Reshaping a nanobody against 7,8-dihydroneopterin aldolase

The surface this nanobody covers on 7,8-dihydroneopterin aldolase from Hyphomicrobiales includes a short helix bearing a histidine and a phenylalanine, a proline-rich loop with a lysine, and parts of nearby strands.

Target sequence: MSLPSKVIIEQLELHAYHGWHKHEKEFGQPFTVDIEFDVDIAIEAASDLLQDALDYDAIVTTVRRLFVESRYKLVEAAAATLARGLLEQFPRVDAVHLRIRKLKPPIPERIGAVGVDLRLTRDQL

Starting nanobody sequence: QVQLVESGGGLVQAGGSLRLSCTASGRTSSIILLAWFRQAPGKEREFLATVYWVDGDTYYMDSVKGRFTISRDKGKNTVYLQMDSLKPEDTAVYYCTALDYSDPDELYWGQGTQVTVSS

Computed backbone of the complex, before any changes:
């Protein structure tokens, strides 16, 4: 039996140093990351065993390594790197959908966020 | 084109409090954030906190979260750093910086104000 689903992490708040401008590189800024994994959960739904489920701690640790510990001038580059890395680290996952938002862009107007909405499938690797 | 002047530094006993001020002058209409840094002798400059000028939102590094409070008074073009529960490790020159939208590749810096925390 298959049970195609989305496993989600919402509103993961991270401080990172991506950006073109000097303050972005020197003292960083807050970002949010939303992740949706396309994955079949039939095994863990039937077994009710934690070892069969995607490990949320491992996902967040991977995001920290790939997004927080790197520095790109463009959010688009950071997002693409993260999407590819998540698919590589979690081979069960068929596709990843990322929304990455810069919460305080260097723009004088009031803006809720600017960002990138990116979907990457395994066959696009 | 933006000038920043810090004040309020001084000598204080451990456990005490100080309030620093930073007043912006000159071409201030395009300021989008102000921030506080510090530099202890022999160390690199350390970012502490920022306030976003339009909405007043704040961000703090873990080293000062819960002890330091950044705030702003837009009418006076002034940002404050309230420092509580001071430790000898907080001894440093404290700098204010501003980001001006019209010159986004440059940060403007004040001259600094000395804070000395004695044990």
């Amino acid at each position: 039996m298959s049970l195609p689903s989305k496993v989600i992490i919402e509103q993961l708040e991270l401080h990172a140093y991506h950006g073109w401008h000097k303050h972005e590189k020197e003292f960083g800024q807050p970002f949010t990351v939303d992740i949706e994994f396309d994955v079949d959960i039939a095994i863990e739904a039937a077994s009710d065993l934690l070892q069969d489920a995607l490990d949320y701690d491992a996902i967040v640790t991977t995001v920290r390594r790939l997004f927080v510990e790197s520095r790109y001038k463009l959010v688009e580059a950071a997002a693409a790197t993260l999407a590819r890395g998540l698919l590589e680290q979690f081979p069960r996952v068929d596709a990843v959908h990322l929304r990455i938002r810069k919460l305080k862009p260097p723009i004088p107007e009031r803006i809720g966020a600017v960002g990138v909405d990116l979907r990457l499938t395994r066959d696009q690797l | 084109q933006v000038q920043l002047v810090e004040s309020g530094g001084g000598l204080v006993q451990a456990g005490g409090s100080l309030r620093l001020s930073c007043t912006a002058s000159g071409r201030t209409s395009s300021i989008i954030l102000l921030a506080w840094f510090r530099q202890a002798p022999g160390k690199e400059r350390e970012f502490l906190a920022t306030v976003y000028w339009v909405d007043g939102d704040t961000y703090y590094m873990d080293s000062v979260k819960g002890r330091f409070t950044i705030s702003r008074d837009k009418g006076k073009n002034t940002v404050y750093l309230q420092m509580d529960s001071l430790k000898p490790e907080d001894t440093a020159v404290y700098y204010c910086t501003a980001l001006d939208y019209s010159d986004p590749d440059e940060l403007y810096w004040g001259q600094g104000t000395q804070v000395t925390v004695s044990s």

All structures and binding effects described here are computed rather than measured. Numbering runs sequentially along each chain and follows no antibody scheme. Every mutation is in the binder, and each variant is built on and compared with the baseline, the best design up to that point.

What happens when Ala35 to Trp in CDR1 is combined with Tyr59 to Ser in CDR2? Ala35 touches target Phe27, while Tyr59 rests against target His15 and hydrogen-bonds to it.

Prediction: The ranking is essentially unchanged, and neither mutation is kept. Trp35 reaches target His23 and Phe27, while Ser59 makes no lasting contact. Target Phe27 gains binder Trp109 as a neighbor but loses binder Leu33 and Phe47, so gains and losses may cancel.

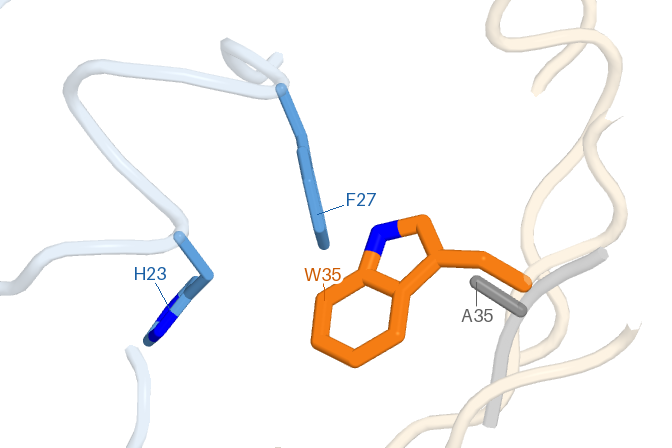
Ala35 to Trp, with the old side chain in gray, the new one in orange, and target His23 and Phe27 in blue. These views use one predicted model apiece and draw its polar contacts as dashes; the text goes by what most predictions agree on, which may be fewer bonds.

How does Asp55 to Met fare together with Tyr59 to Ala? In CDR2, Asp55 forms a salt bridge with target Lys104, and Tyr59 meets target His15.

Prediction: This variant ranks lower and is dropped. Its placement on the target is too uncertain to assign contacts. Removing a charge pair and an aromatic contact could explain the result, but their shares cannot be separated.

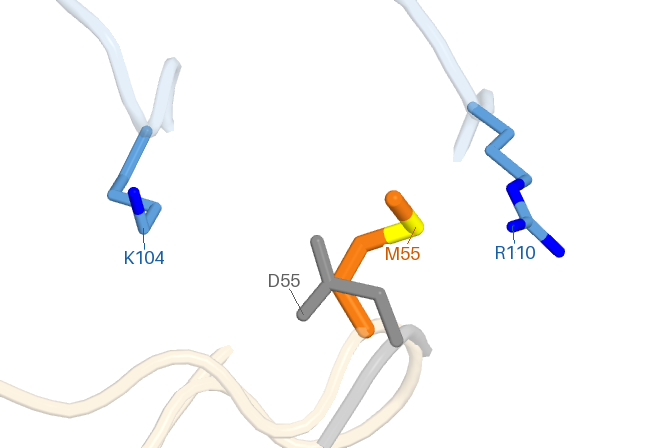
Asp55 to Met, with target Lys104 and Arg110.

What does Tyr52 to Ile do? This CDR2 ring lies against target Lys104.

Prediction: The mutation is computed to be unfavorable, so Tyr52 stays. No reliable bound arrangement emerges, leaving only the conjecture that a short, branched side chain substitutes poorly for a phenol beside the lysine.

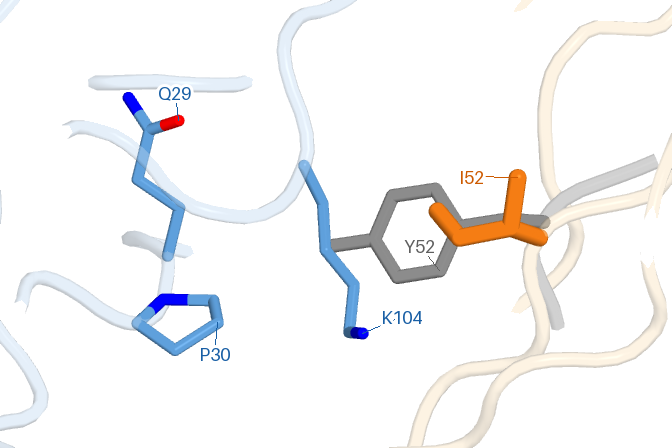
Tyr52 to Ile, with target Gln29, Pro30 and Lys104.

Binder Ile32, in CDR1, touches Pro106 and Pro108 of the target loop. What follows from Ile32 to Phe?

Prediction: Predicted affinity rises, and Phe32 enters the baseline. The ring contacts target Lys104, Pro105 and Pro106, a shift along the loop away from Pro108. Aromatic faces often stack well against prolines, which probably helps here.

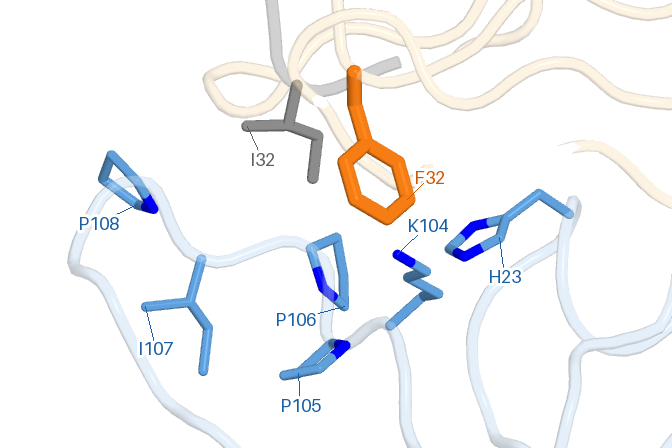
Ile32 to Phe, with target His23 and the loop from Lys104 to Pro108.

In CDR3, binder Pro104 sits against target His21. How does Pro104 to Leu compare?

Prediction: It ranks level with the baseline, which keeps proline. Leu104 touches target Pro106 as well as His21, while binder Asp105 trades its hydrogen bond to target His21 for one to the backbone of Lys22. The rearrangement appears to bring no net benefit.

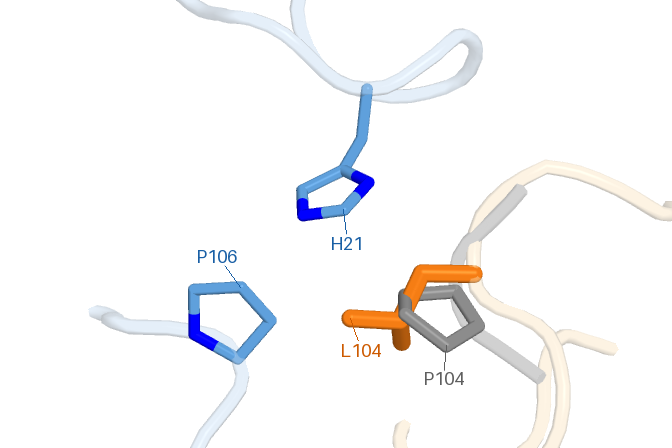
Pro104 to Leu, with target His21 and Pro106.

What is the effect of Tyr52 to Phe, which removes the hydroxyl from the ring beside target Lys104?

Prediction: Predicted affinity falls, and tyrosine is retained. Phe52 still meets the lysine. Elsewhere, binder Tyr59 gains a hydrogen bond to target His15, and binder Leu33 loses target Phe27. With both isoleucine and phenylalanine ranking lower, the hydroxyl seems to matter, though the contacts do not show why.

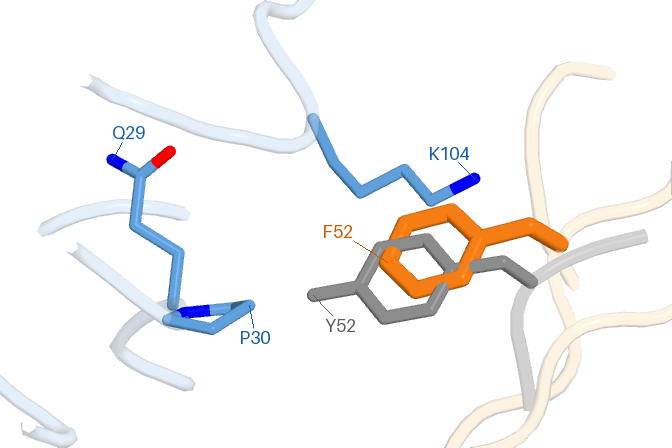
Tyr52 to Phe, with target Gln29, Pro30 and Lys104.

In the current baseline, binder Tyr59 leans on target His15 without a hydrogen bond. What comes of Tyr59 to Met?

Prediction: The mutation is computed to be neutral and is not adopted. Met59 keeps target His15 and adds Gly28 and Gln29, while binder Leu107 loses target Lys22. A flexible nonpolar chain can apparently stand in for this ring.

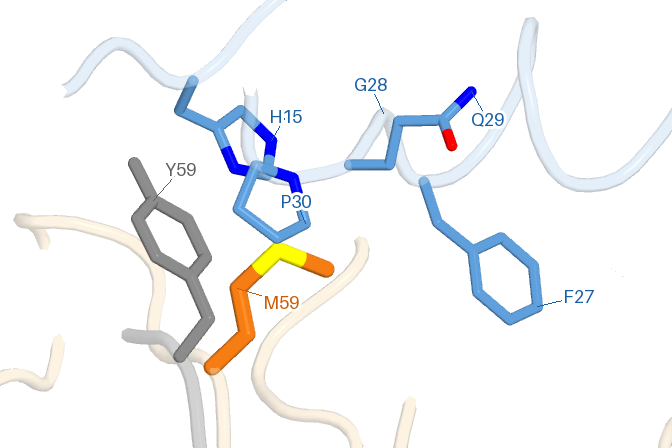
Tyr59 to Met, with target His15 and Phe27 through Pro30.

Binder Leu33, in CDR1, contacts Phe27 on the target helix. How does the interface respond to Leu33 to Arg?

Prediction: Predicted affinity holds steady, and the baseline stands. Arg33 still touches target Phe27 and hydrogen-bonds to the backbone of Gly28. That bond may only repay the cost of partly burying a charge.

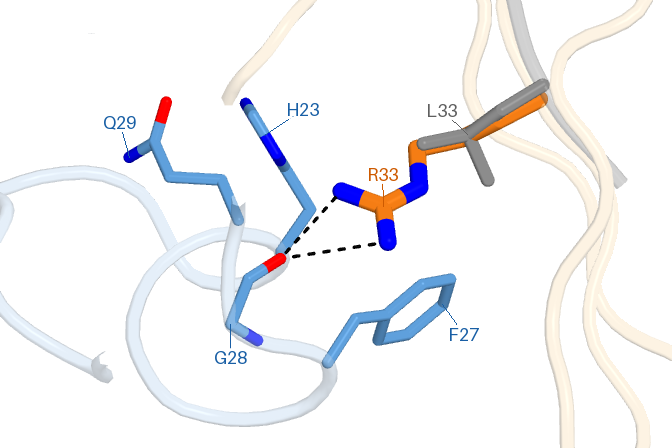
Leu33 to Arg, with target His23, Phe27, Gly28 and Gln29.

What do Leu99 to Val and Tyr101 to Phe do together in CDR3? Leu99 touches target His23, and Tyr101 covers target Pro106, Ile107 and Pro108.

Prediction: The pair ranks higher, and both mutations join the baseline. Each new side chain keeps the same partners, and binder Phe32 now also reaches target His23. Trimming may let the binder loops settle closer, but this variant alone cannot credit either mutation.

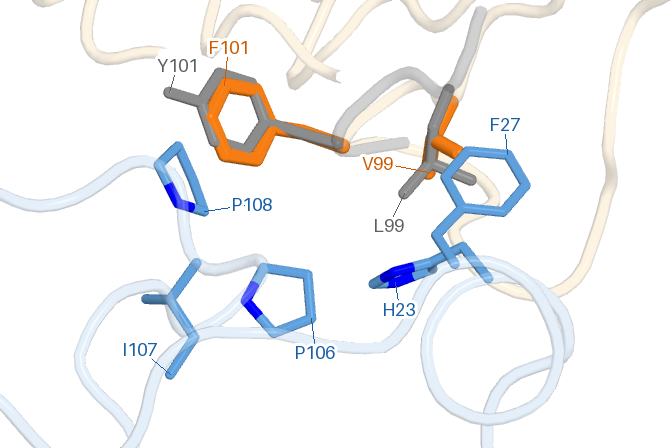
Leu99 to Val and Tyr101 to Phe, with target His23, Phe27 and Pro106 through Pro108.

Binder Leu107, in CDR3, lies along the target helix at Lys22, His23 and Phe27. Where does Leu107 to Met rank?

Prediction: It roughly ties with the baseline, so leucine remains. Met107 adds target Glu26 to those partners, but binder Thr97 loses target Phe27. The longer reach seems to exchange one contact for another.

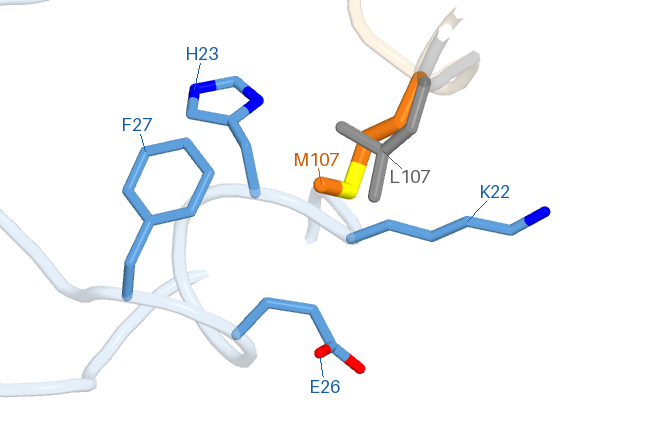
Leu107 to Met, with target Lys22, His23, Glu26 and Phe27.

What about Leu33 to Tyr, which puts an aromatic ring where leucine meets target Phe27?

Prediction: Predicted affinity falls sharply, and the variant is discarded. Yet Tyr33 touches target Phe27 and His23 and hydrogen-bonds to the histidine, while binder Asp105 gains a hydrogen bond to the backbone of target Lys22. These contacts do not explain the loss. One possibility is that a rigid ring crowds a space that flexible arginine can adapt to.

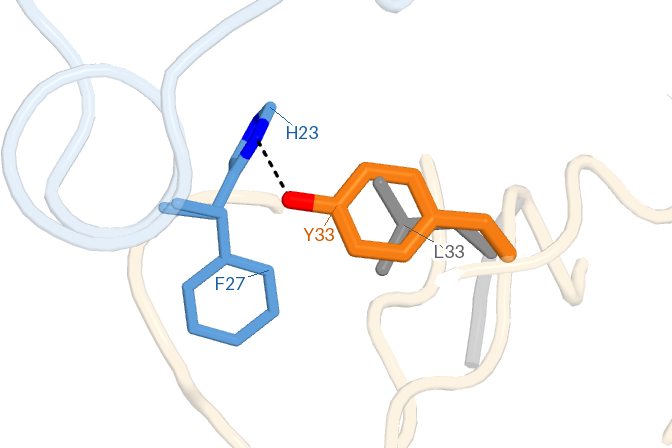
Leu33 to Tyr, with target His23 and Phe27.

Binder Val99 rests against target His23. What results from Val99 to Tyr?

Prediction: The change is computed to be unfavorable, and valine stays. Tyr99 keeps the histidine and binder Leu33 now touches it too, but binder Pro104 and Asp105 both lose their hold on target His21. The bulk plausibly displaces that stretch of CDR3.

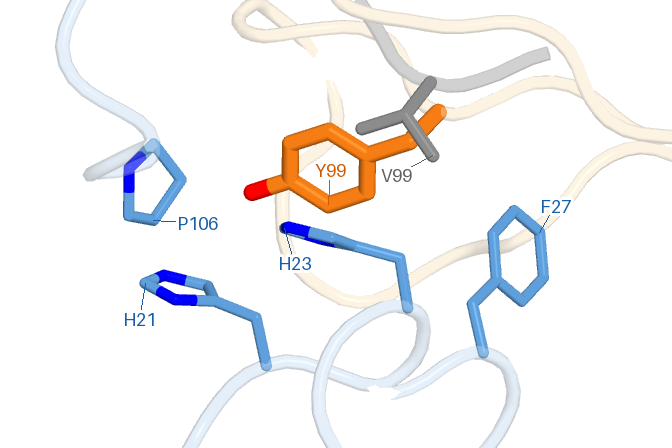
Val99 to Tyr, with target His21, His23, Phe27 and Pro106.

In CDR2, Asp57 lies against target Lys104 and forms a salt bridge with it. How does Asp57 to Leu fare?

Prediction: There is little change in rank, and the baseline keeps aspartate. Leu57 preserves the contact without the salt bridge. Binder Asp55 may be enough to balance the lysine's charge.

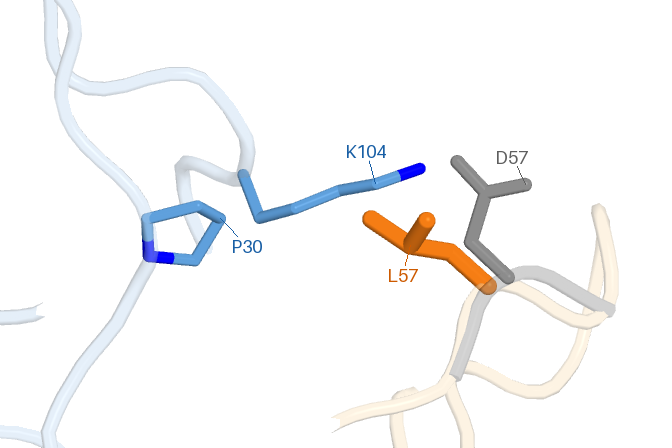
Asp57 to Leu, with target Pro30 and Lys104.

What happens with Val99 to Leu, which restores the starting residue against target His23 while leaving binder Phe101 in place?

Prediction: The reversion ranks lower and is rejected. Leu99 still touches target His23, but binder Leu107 no longer does. This isolates a benefit of valine, probably because a compact side chain leaves room for its neighbors to share the histidine.

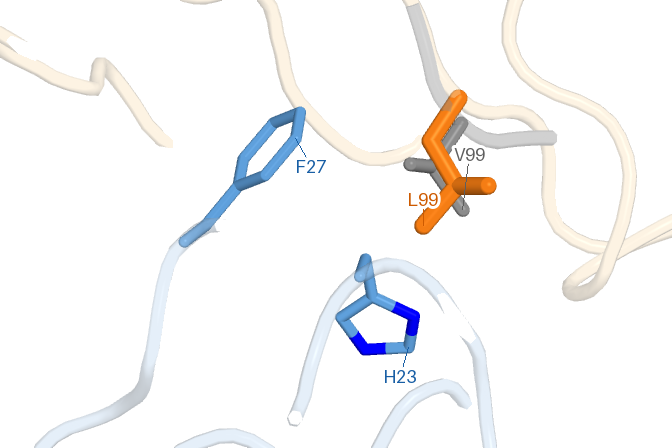
Val99 to Leu, with target His23 and Phe27.

Binder Phe101 spans target Pro106, Ile107 and Pro108. What does Phe101 to Ile change?

Prediction: Predicted affinity hardly moves, so Phe101 carries on. Ile101 covers the same residues, although binder Phe32 loses target Pro105. Nonpolar coverage seems more important here than aromaticity.

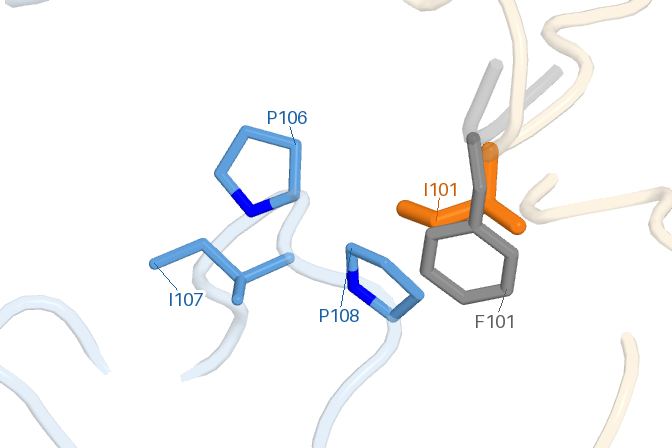
Phe101 to Ile, with target Pro106, Ile107 and Pro108.

How does Leu33 to Val, which shortens a side chain touching target Phe27, compare with the baseline?

Prediction: It is computed to be favorable and becomes the new baseline. Val33 keeps target Phe27, which binder Thr50 and Val99 now also reach, and the binder's framework Phe37 gains target Glu26. The smaller residue likely lets the helix sit deeper against the nanobody, consistent with arginine bringing no gain and tyrosine a large loss.

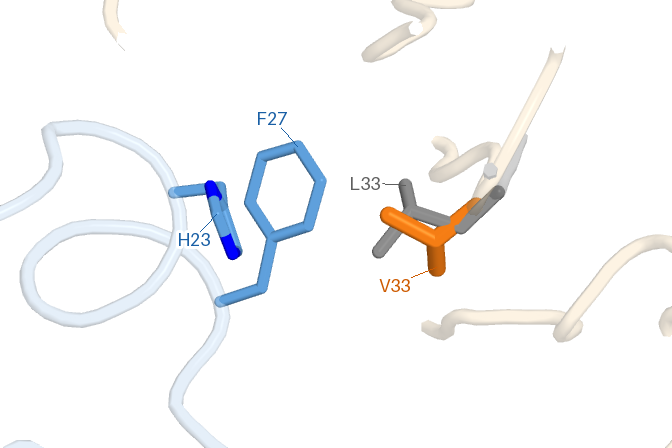
Leu33 to Val, with target His23 and Phe27.

What follows when Val33 to Leu is paired with Val99 to Ala? Both valines touch target Phe27, and Val99 also meets target His23.

Prediction: The variant ranks far lower, and both valines stay. Leu33 touches target His23 and Phe27, while Ala99 keeps only His23. Binder Phe32, Phe37 and Thr50 lose target Lys104, Glu26 and Phe27, respectively. Hydrogen bonds appear between binder Tyr59 and target His15, and between the backbones of binder Pro104 and target Lys22. Restoring leucine presumably undoes the closer fit, and alanine may leave a gap, though it is not tested alone.

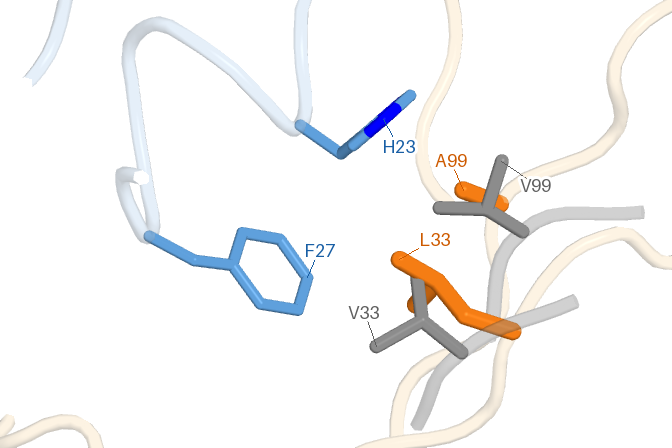
Val33 to Leu and Val99 to Ala, with target His23 and Phe27.

The best design overall carries Ile32 to Phe, Leu33 to Val, Leu99 to Val and Tyr101 to Phe. It ranks far higher than the start, and its interface is predicted with moderate confidence.

Final nanobody sequence: QVQLVESGGGLVQAGGSLRLSCTASGRTSSIFVLAWFRQAPGKEREFLATVYWVDGDTYYMDSVKGRFTISRDKGKNTVYLQMDSLKPEDTAVYYCTAVDFSDPDELYWGQGTQVTVSS

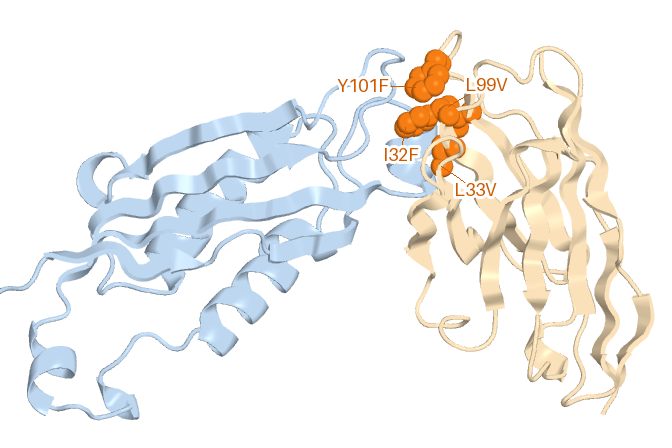
The final complex, with the target in pale blue, the binder in pale orange and the side chains that differ from the start as orange spheres.

Around target His23 and Phe27, the predictions favor a close-fitting, largely nonpolar cradle. Valine suits binder positions 33 and 99, with Ala35, Phe37, Phe47, Thr50, Thr97 and Leu107 completing the lining. Against the target's proline-rich loop, they favor phenylalanine at binder position 32 and accept either phenylalanine or isoleucine at 101. Beside target Lys104, they favor Tyr52 with its hydroxyl intact. A nearby acid on the binder may also help: Asp57 can give way to leucine, while the case for Asp55 rests on a double mutation.

Binder positions 59, 104 and 107 tolerate the single nonpolar replacements tried, without predicted gain. The predictions argue against tyrosine or leucine in place of either valine, against isoleucine or phenylalanine at 52, and against removing Asp55 and Tyr59 together. On this surface they favor side chains sized to fit around the helix over those that add bulk or extra hydrogen bonds.